A nanobody against Verrucomicrobiota ribonuclease 3

The target was ribonuclease 3 from Verrucomicrobiota, a member of a family of enzymes that cleave double-stranded RNA; the sequence used may represent only one domain. The site comprised helices and loops near its N-terminus, together with a stretch farther along the chain. The binder was a 124-residue nanobody (VHH). None of these binders was made or assayed, and all structures and binding outcomes were computed.

Target sequence: MHPLEERIGYKFRNPLLLAEALTHPSLGHETQQRHFDNQRLEFLGDAILQLVITEYLFGHFGDQPEGQLTKLRSRLVSRDALKAHAAALDLGQFLLMGRGEEASGGRARISTLADAFEAVIGAIYLDGGLEKTRRFILAQAQQDLAQLAEEPVDINPKGHLQELLQSISPRSPVYEVLSQTGPEHDKRFVVQAVWEGIVLGKGYGRSKKQAETAAAEEAMELKRWKKAKRAVSPRDESVRKTDKIDRKKKSKS

Starting nanobody: QVQLVESVGGLVQPGDSLRLSCAASGPTFKYVIWAWFRQVPGKEREFVSHISWDGSTDYADSVEGRFTISRDSAKRTVYLQMNTLAPEDTAAYYCAAIYYEETSRGYFLLGYSWGQGTLVTVSS

In silico complex, binder last:
Amino acid sequence: MHPLEERIGYKFRNPLLLAEALTHPSLGHETQQRHFDNQRLEFLGDAILQLVITEYLFGHFGDQPEGQLTKLRSRLVSRDALKAHAAALDLGQFLLMGRGEEASGGRARISTLADAFEAVIGAIYLDGGLEKTRRFILAQAQQDLAQLAEEPVDINPKGHLQELLQSISPRSPVYEVLSQTGPEHDKRFVVQAVWEGIVLGKGYGRSKKQAETAAAEEAMELKRWKKAKRAVSPRDESVRKTDKIDRKKKSKS
Amino acid sequence: QVQLVESVGGLVQPGDSLRLSCAASGPTFKYVIWAWFRQVPGKEREFVSHISWDGSTDYADSVEGRFTISRDSAKRTVYLQMNTLAPEDTAAYYCAAIYYEETSRGYFLLGYSWGQGTLVTVSS
């Protein structure tokens, strides 16, 4: 059994599918088999990965709106996430690549590792079908999925941002459209959230509402108002007065 | 580079048998998986059978029980015995070899080669 098969928990019936999934395009300049690199398998694997992750989120996060599910999916299938899965499988050491690509550090490159991980997904799918591929994908994503289940969910980030900022100042954030492009039936919006002259975050969407929500989400992540308020005094006087009052009571007593 | 050359195929009648061979030349490797594939024009290449260095074999469902893969390590040759041929078996047949190196961590993939293909036609 190939050592990678033990790591992925799948034994290939067609051994060339695994070999092709492990073949970087750079090898084509150095062999007679230029048409059997991992690019087509990566193309297929990307679709299968999207399907499996989308199914999982739909079934396990059923109380969340579509915009939040899209955000979670993007994190789970990001290039960095896929590279991390490839690294956990030690996939880089099994890759076939051209000598120049190897010399330039290709075995550790994010794009190379992420592409190879998707190619392995495509290979398992062609060899063993969707159910075996689903098991592989979910096993690799298990820790990421568990972490998402424990994270708080903000389904009203505009409202929450407004409440938070109003605890600091009576002024509310305003949302400004930076650009609006595309035809009338497929418009794209870029919006920024601004509060007291500070750009708190930017967002993208297919409607103003979606873009504003995304801008509020980024603002909640970046917390740029804390930087401005930190210059005023991070430890307010009420906390220090409470400590001093306790000390004065104790000493008079 | 390992080079693979298939035997000449042929034109046969339904129910006939045919034996293909594939001989390797060039560098030798201790750990090789030999495989046969076939391709009907306009369709994707499909897996037929493989034999691993430990002698274990596997077959596509469409050929299991009718086809037998074997090898002669001394001659560096792999064979495909095709029995009870039907018009559906008409295709270009390719052999392939996948090479490994033994390491402390198991078997490391070194590369693979394809043959040029040979046509087998089963008349309808």

Numbering runs sequentially along each chain and follows no antibody scheme. Mutations always refer to the binder. Each mutant was built on, and compared with, the best design up to that point, called the incumbent.

1. D58T/L109F changed two loops. In CDR2, D58 had formed a salt bridge with target R13, and in CDR3, L109 had packed against target A19 and L96. The mutant was predicted to bind less strongly than the starting design, which remained the incumbent. It had no reliable pose from which to read new contacts. Threonine removed a charge and phenylalanine added bulk, but this pairing could not separate their effects.

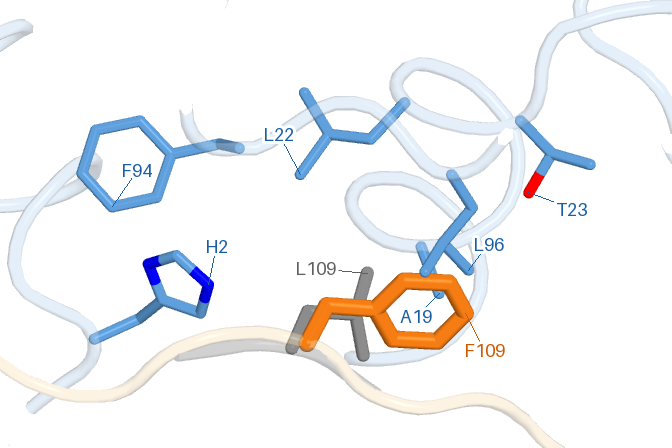
L109F, laid onto the earlier design's pose near target A19, L22, F94 and L96, with the old side chain gray, the new one orange and target residues blue, as in all close-ups. Each close-up shows one of several predicted models, with close polar atoms joined by dashes; the description keeps to bonds found in a majority of the models.

2. L109P replaced only the leucine that lay against target A19 and L96. The computed consequence for complex formation was a loss, and the mutation was dropped. No dependable placement emerged. Proline has a shorter reach than leucine, lacks a backbone NH and restricts loop shape, any of which could have unsettled CDR3 on this hydrophobic patch.

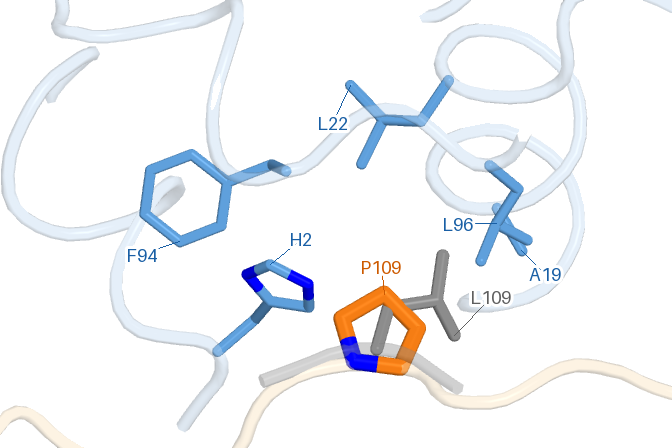
L109P with target A19, L22, F94 and L96.

3. D58K reversed the charge of the CDR2 aspartate paired with target R13. Introduced into this binder, it was a predicted setback, and D58 stayed. The complex could not be modelled with confidence. Lysine presumably traded an attraction for a repulsion, in a stretch of the target that carried K11 as well as R13.

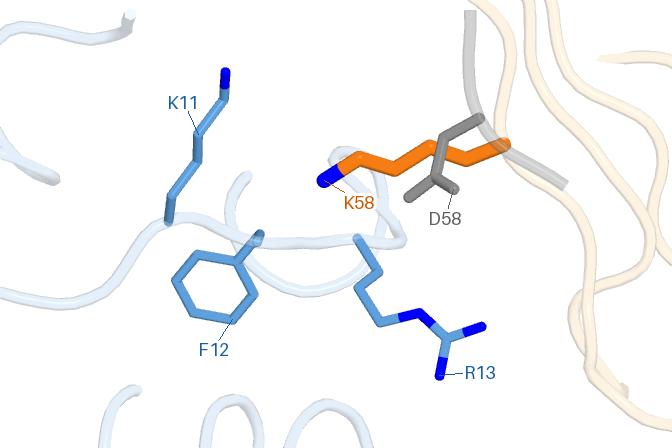
D58K with target K11, F12 and R13.

4. H50Q/F108W altered a CDR2 histidine and a CDR3 phenylalanine. H50 had hydrogen-bonded to the backbone of target R13 and rested on P15, while F108 had lain against target Q93 and F94. The pair weakened predicted affinity and was discarded. The binding mode was uncertain, so neither the loss of the histidine ring nor the larger size of tryptophan could be singled out.

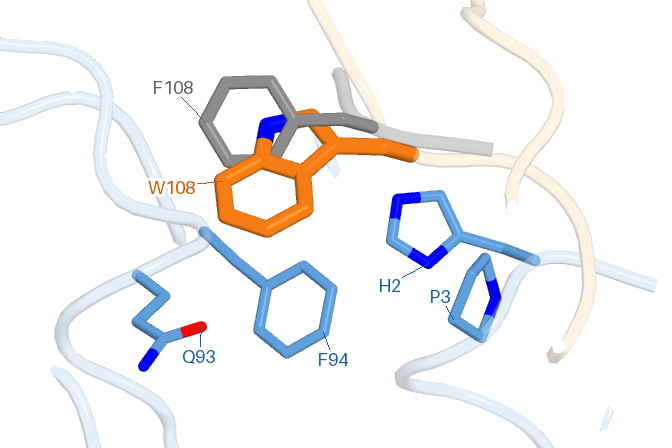
F108W with target H2, P3, Q93 and F94.

5. Y107W enlarged a CDR3 aromatic that had only grazed target M1, H2 and P3. Against the incumbent it was predicted to be better, and it was carried forward. W107 packed on target P3, probably because the broader indole could cover a proline ring that tyrosine had scarcely reached. Elsewhere, binder H50 and D58 gained packing against target R13, while framework E44 lost its salt bridge to target R40.

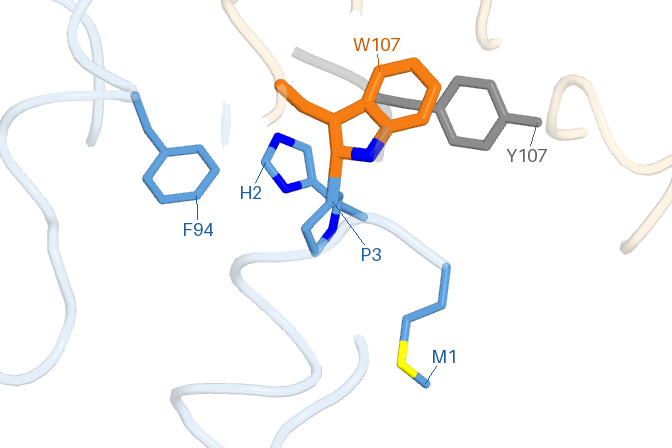
Y107W with target M1, H2, P3 and F94.

6. I33T/Y100F made a CDR1 residue more polar and removed a hydroxyl from CDR3. I33 had sat against target P15, and Y100 against target H2. The mutant showed a large loss of predicted affinity, leaving the Y107W design as incumbent. It yielded no trustworthy pose. Poorer hydrophobic cover of target P15, the missing hydroxyl near target H2, or both might have been responsible.

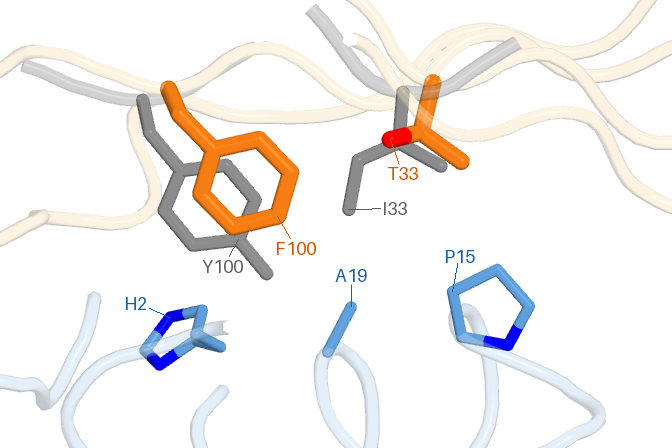
I33T/Y100F with target H2, P15 and A19.

7. Y100H put a smaller, more polar ring in place of the tyrosine that packed on target H2. In the prediction, this mutant bound far less strongly than the incumbent, and it was set aside. Its contacts could not be assigned reliably. As a lone mutation it showed that the position was sensitive, suggesting that tyrosine supplied a reach or hydrogen-bonding geometry that histidine could not match.

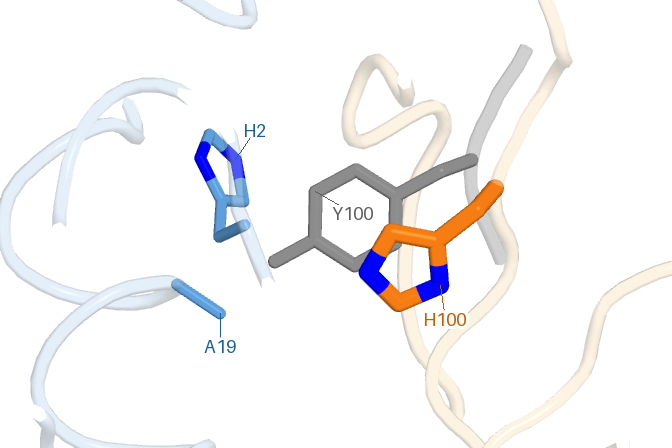
Y100H with target H2 and A19.

8. L109F, now alone and on the Y107W background, again replaced the leucine touching target A19 and L96. It made essentially no difference to modelled complex formation, and leucine was retained. F109 packed on the same target residues, so the patch seemed to accept a larger hydrophobe without rewarding it. This pointed toward D58T as the liability in mutant 1, although the backgrounds differed.

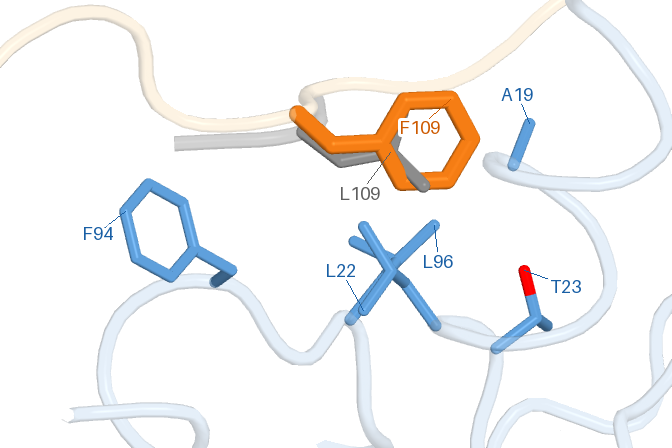
L109F with target A19, L22, T23, F94 and L96.

9. D58Q substituted a neutral amide for the aspartate that both packed against target R13 and formed a salt bridge with it. In this binder it was a large setback for predicted binding and was not kept. No convincing pose was found. Glutamine can hydrogen-bond but is longer and uncharged, so polarity alone was apparently insufficient beside the arginine.

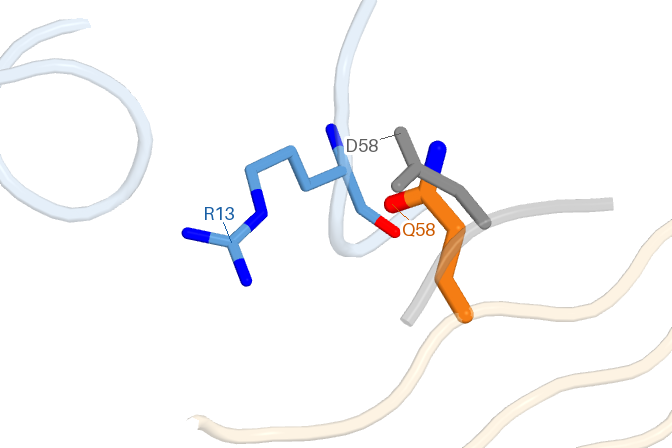
D58Q with target R13.

10. D54Y placed an aromatic ring at a CDR2 position where aspartate had just brushed target M1. It greatly weakened predicted affinity, and the incumbent stood. The mutant could not be placed with confidence, and so faint an original contact did not explain the size of the loss. The aspartate may have supported the CDR2 turn, or tyrosine may have crowded the target's N-terminus.

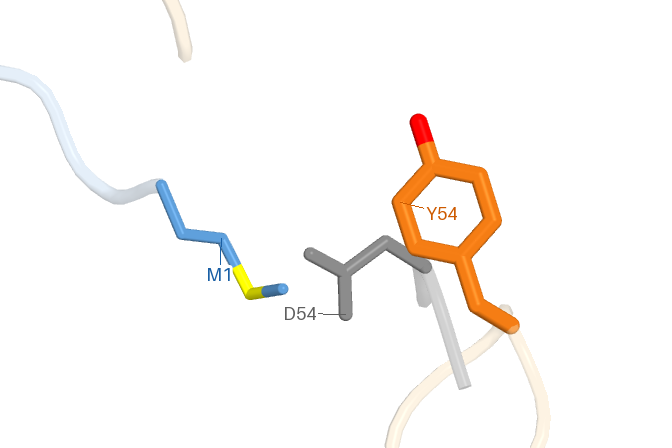
D54Y with target M1.

11. D58E/Y100T lengthened the acid paired with target R13 and shortened the residue lying on target H2. The mutant was computed to be far worse than the incumbent and was rejected. Its pose was unresolved. Given the result with Y100H, losing the tyrosine could have been enough, so whether glutamate could stand in for D58 remained open.

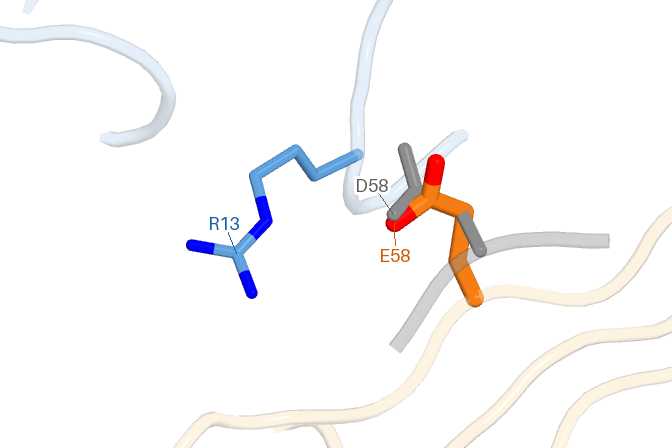
D58E with target R13.

12. R105Q neutralized a CDR3 arginine that, in the incumbent, made only glancing contact with target D90 and Q93. Predicted affinity was about level, and R105 stayed. Q105 still skimmed target Q93. The salt bridge to target D90 seen in the starting model was already absent from the incumbent, so there was probably little to lose.

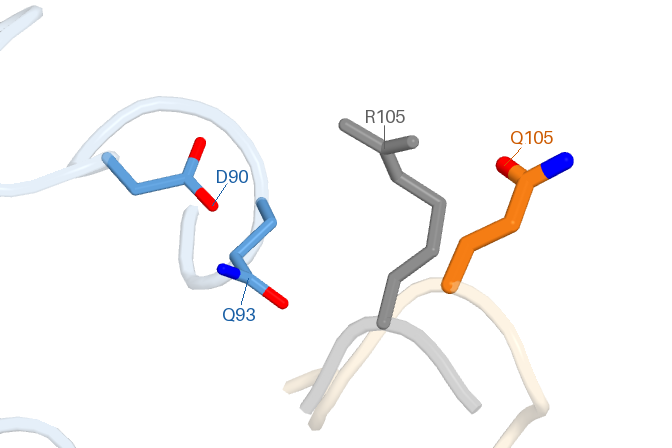
R105Q with target D90 and Q93.

13. Y112V put a small branched hydrophobe in place of a CDR3 tyrosine that, in the incumbent, packed on target F36. The mutant was predicted to bind more strongly and became the new incumbent, carrying Y107W/Y112V. V112 packed against both target L16 and F36. Binder L109 also gained packing on target L22 and a backbone-to-backbone hydrogen bond with target F94. Removing the bulky ring may have let CDR3 settle more closely onto the surface.

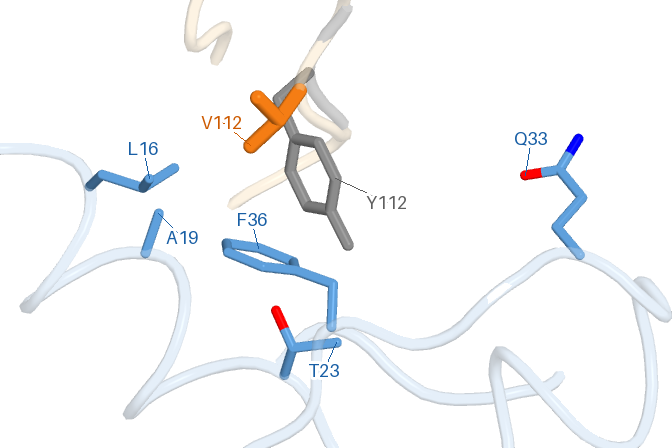
Y112V with target L16, A19, T23, Q33 and F36.

14. G106K/L109V added a long cationic side chain to CDR3 and shortened a hydrophobic one. G106 had been in marginal contact with target Q93; L109 had packed on target A19, L22 and L96 and bonded through its backbone to F94. The predicted effect on complex formation was a loss, and neither mutation was adopted. K106 packed on target Q93 but brought its charge close to target R107. V109 kept target L22 and L96 while losing A19 and the backbone bond. Repulsion, reduced loop flexibility and thinner packing were all plausible causes.

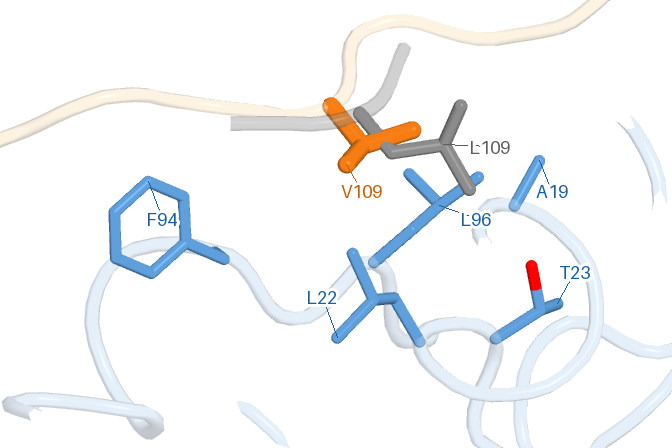
L109V with target A19, L22, T23, F94 and L96.

15. F108S/L110V reduced the size of the residues on either side of binder L109. F108 had packed on target F94, and L110 had lightly touched target L96. Together they were a predicted improvement, and both were carried forward. S108 hydrogen-bonded to the backbone of target L95, while V110 remained in slight contact with target L96. Binder Y100 gained a hydrogen bond to target H2, and binder R105 formed a salt bridge with target E102, though close to the like-charged target R107. Binder S56 lost a hydrogen bond to target K11. A small polar residue at 108 may have suited the target's loop backbone better than a ring, but neither mutation was tried alone.

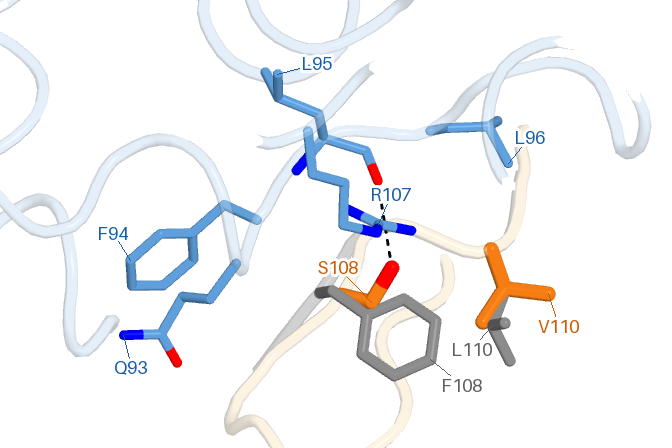
F108S/L110V with target Q93, F94, L95, L96 and R107.

16. R105A truncated the arginine that now paired with target E102 and lay against target R107. It left predicted affinity about as it was, and the incumbent was kept. A105 only grazed target Q93, and binder S56 regained its hydrogen bond to target K11. Losing the salt bridge may have been offset by relief of the repulsion. As with R105Q, the position appeared to contribute little overall.

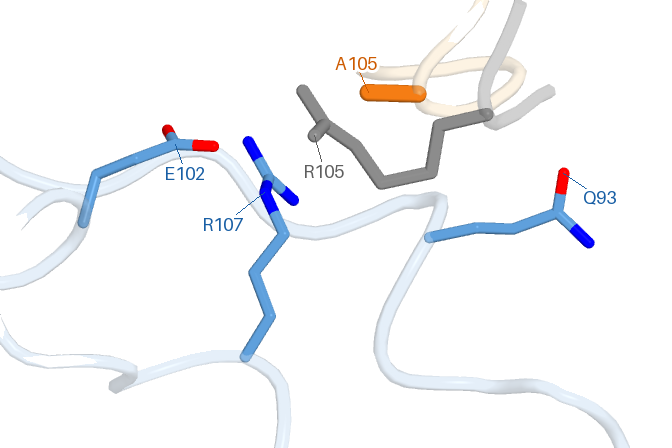
R105A with target Q93, E102 and R107.

The best design overall was mutant 15, which carried Y107W/F108S/L110V/Y112V, all in CDR3. It was predicted to bind far better than the starting nanobody, and its interface was modelled with confidence.

Final nanobody: QVQLVESVGGLVQPGDSLRLSCAASGPTFKYVIWAWFRQVPGKEREFVSHISWDGSTDYADSVEGRFTISRDSAKRTVYLQMNTLAPEDTAAYYCAAIYYEETSRGWSLVGVSWGQGTLVTVSS

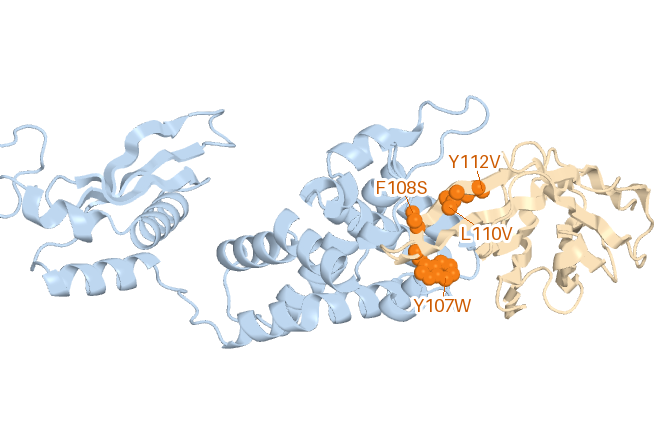
The whole final complex, with the target pale blue, the binder pale orange and the side chains that differ from the start as orange spheres.

The predictions favored a binder that surrounded target R13 and covered the neighboring hydrophobic surface. Binder D58 and D61 supplied salt bridges to that arginine, while H50 and Y59 added hydrogen bonds. Binder I33, F37, F47, I98 and W114 covered the target's N14, P15 and L16 stretch, although the mutants did not probe these residues individually. At the target's N-terminus, the preferred binder residues were tyrosine at 100 against H2, tryptophan at 107 against P3 and F94, and aspartate at 54 beside M1.

Along the rest of CDR3, the models favored leucine at 109 for target A19, L22 and L96, with phenylalanine tolerated on an earlier background, and a compact valine at 112 for target L16 and F36. They also favored serine at 108, bonded to the target's L95 backbone, in combination with valine at 110. Position 105 accepted arginine, glutamine or alanine. The changes to avoid, as predicted, were a neutral or positive residue at 58, replacement of Y100, tyrosine at 54 and proline at 109. Lysine at 106 and valine at 109 were disfavored as a pair.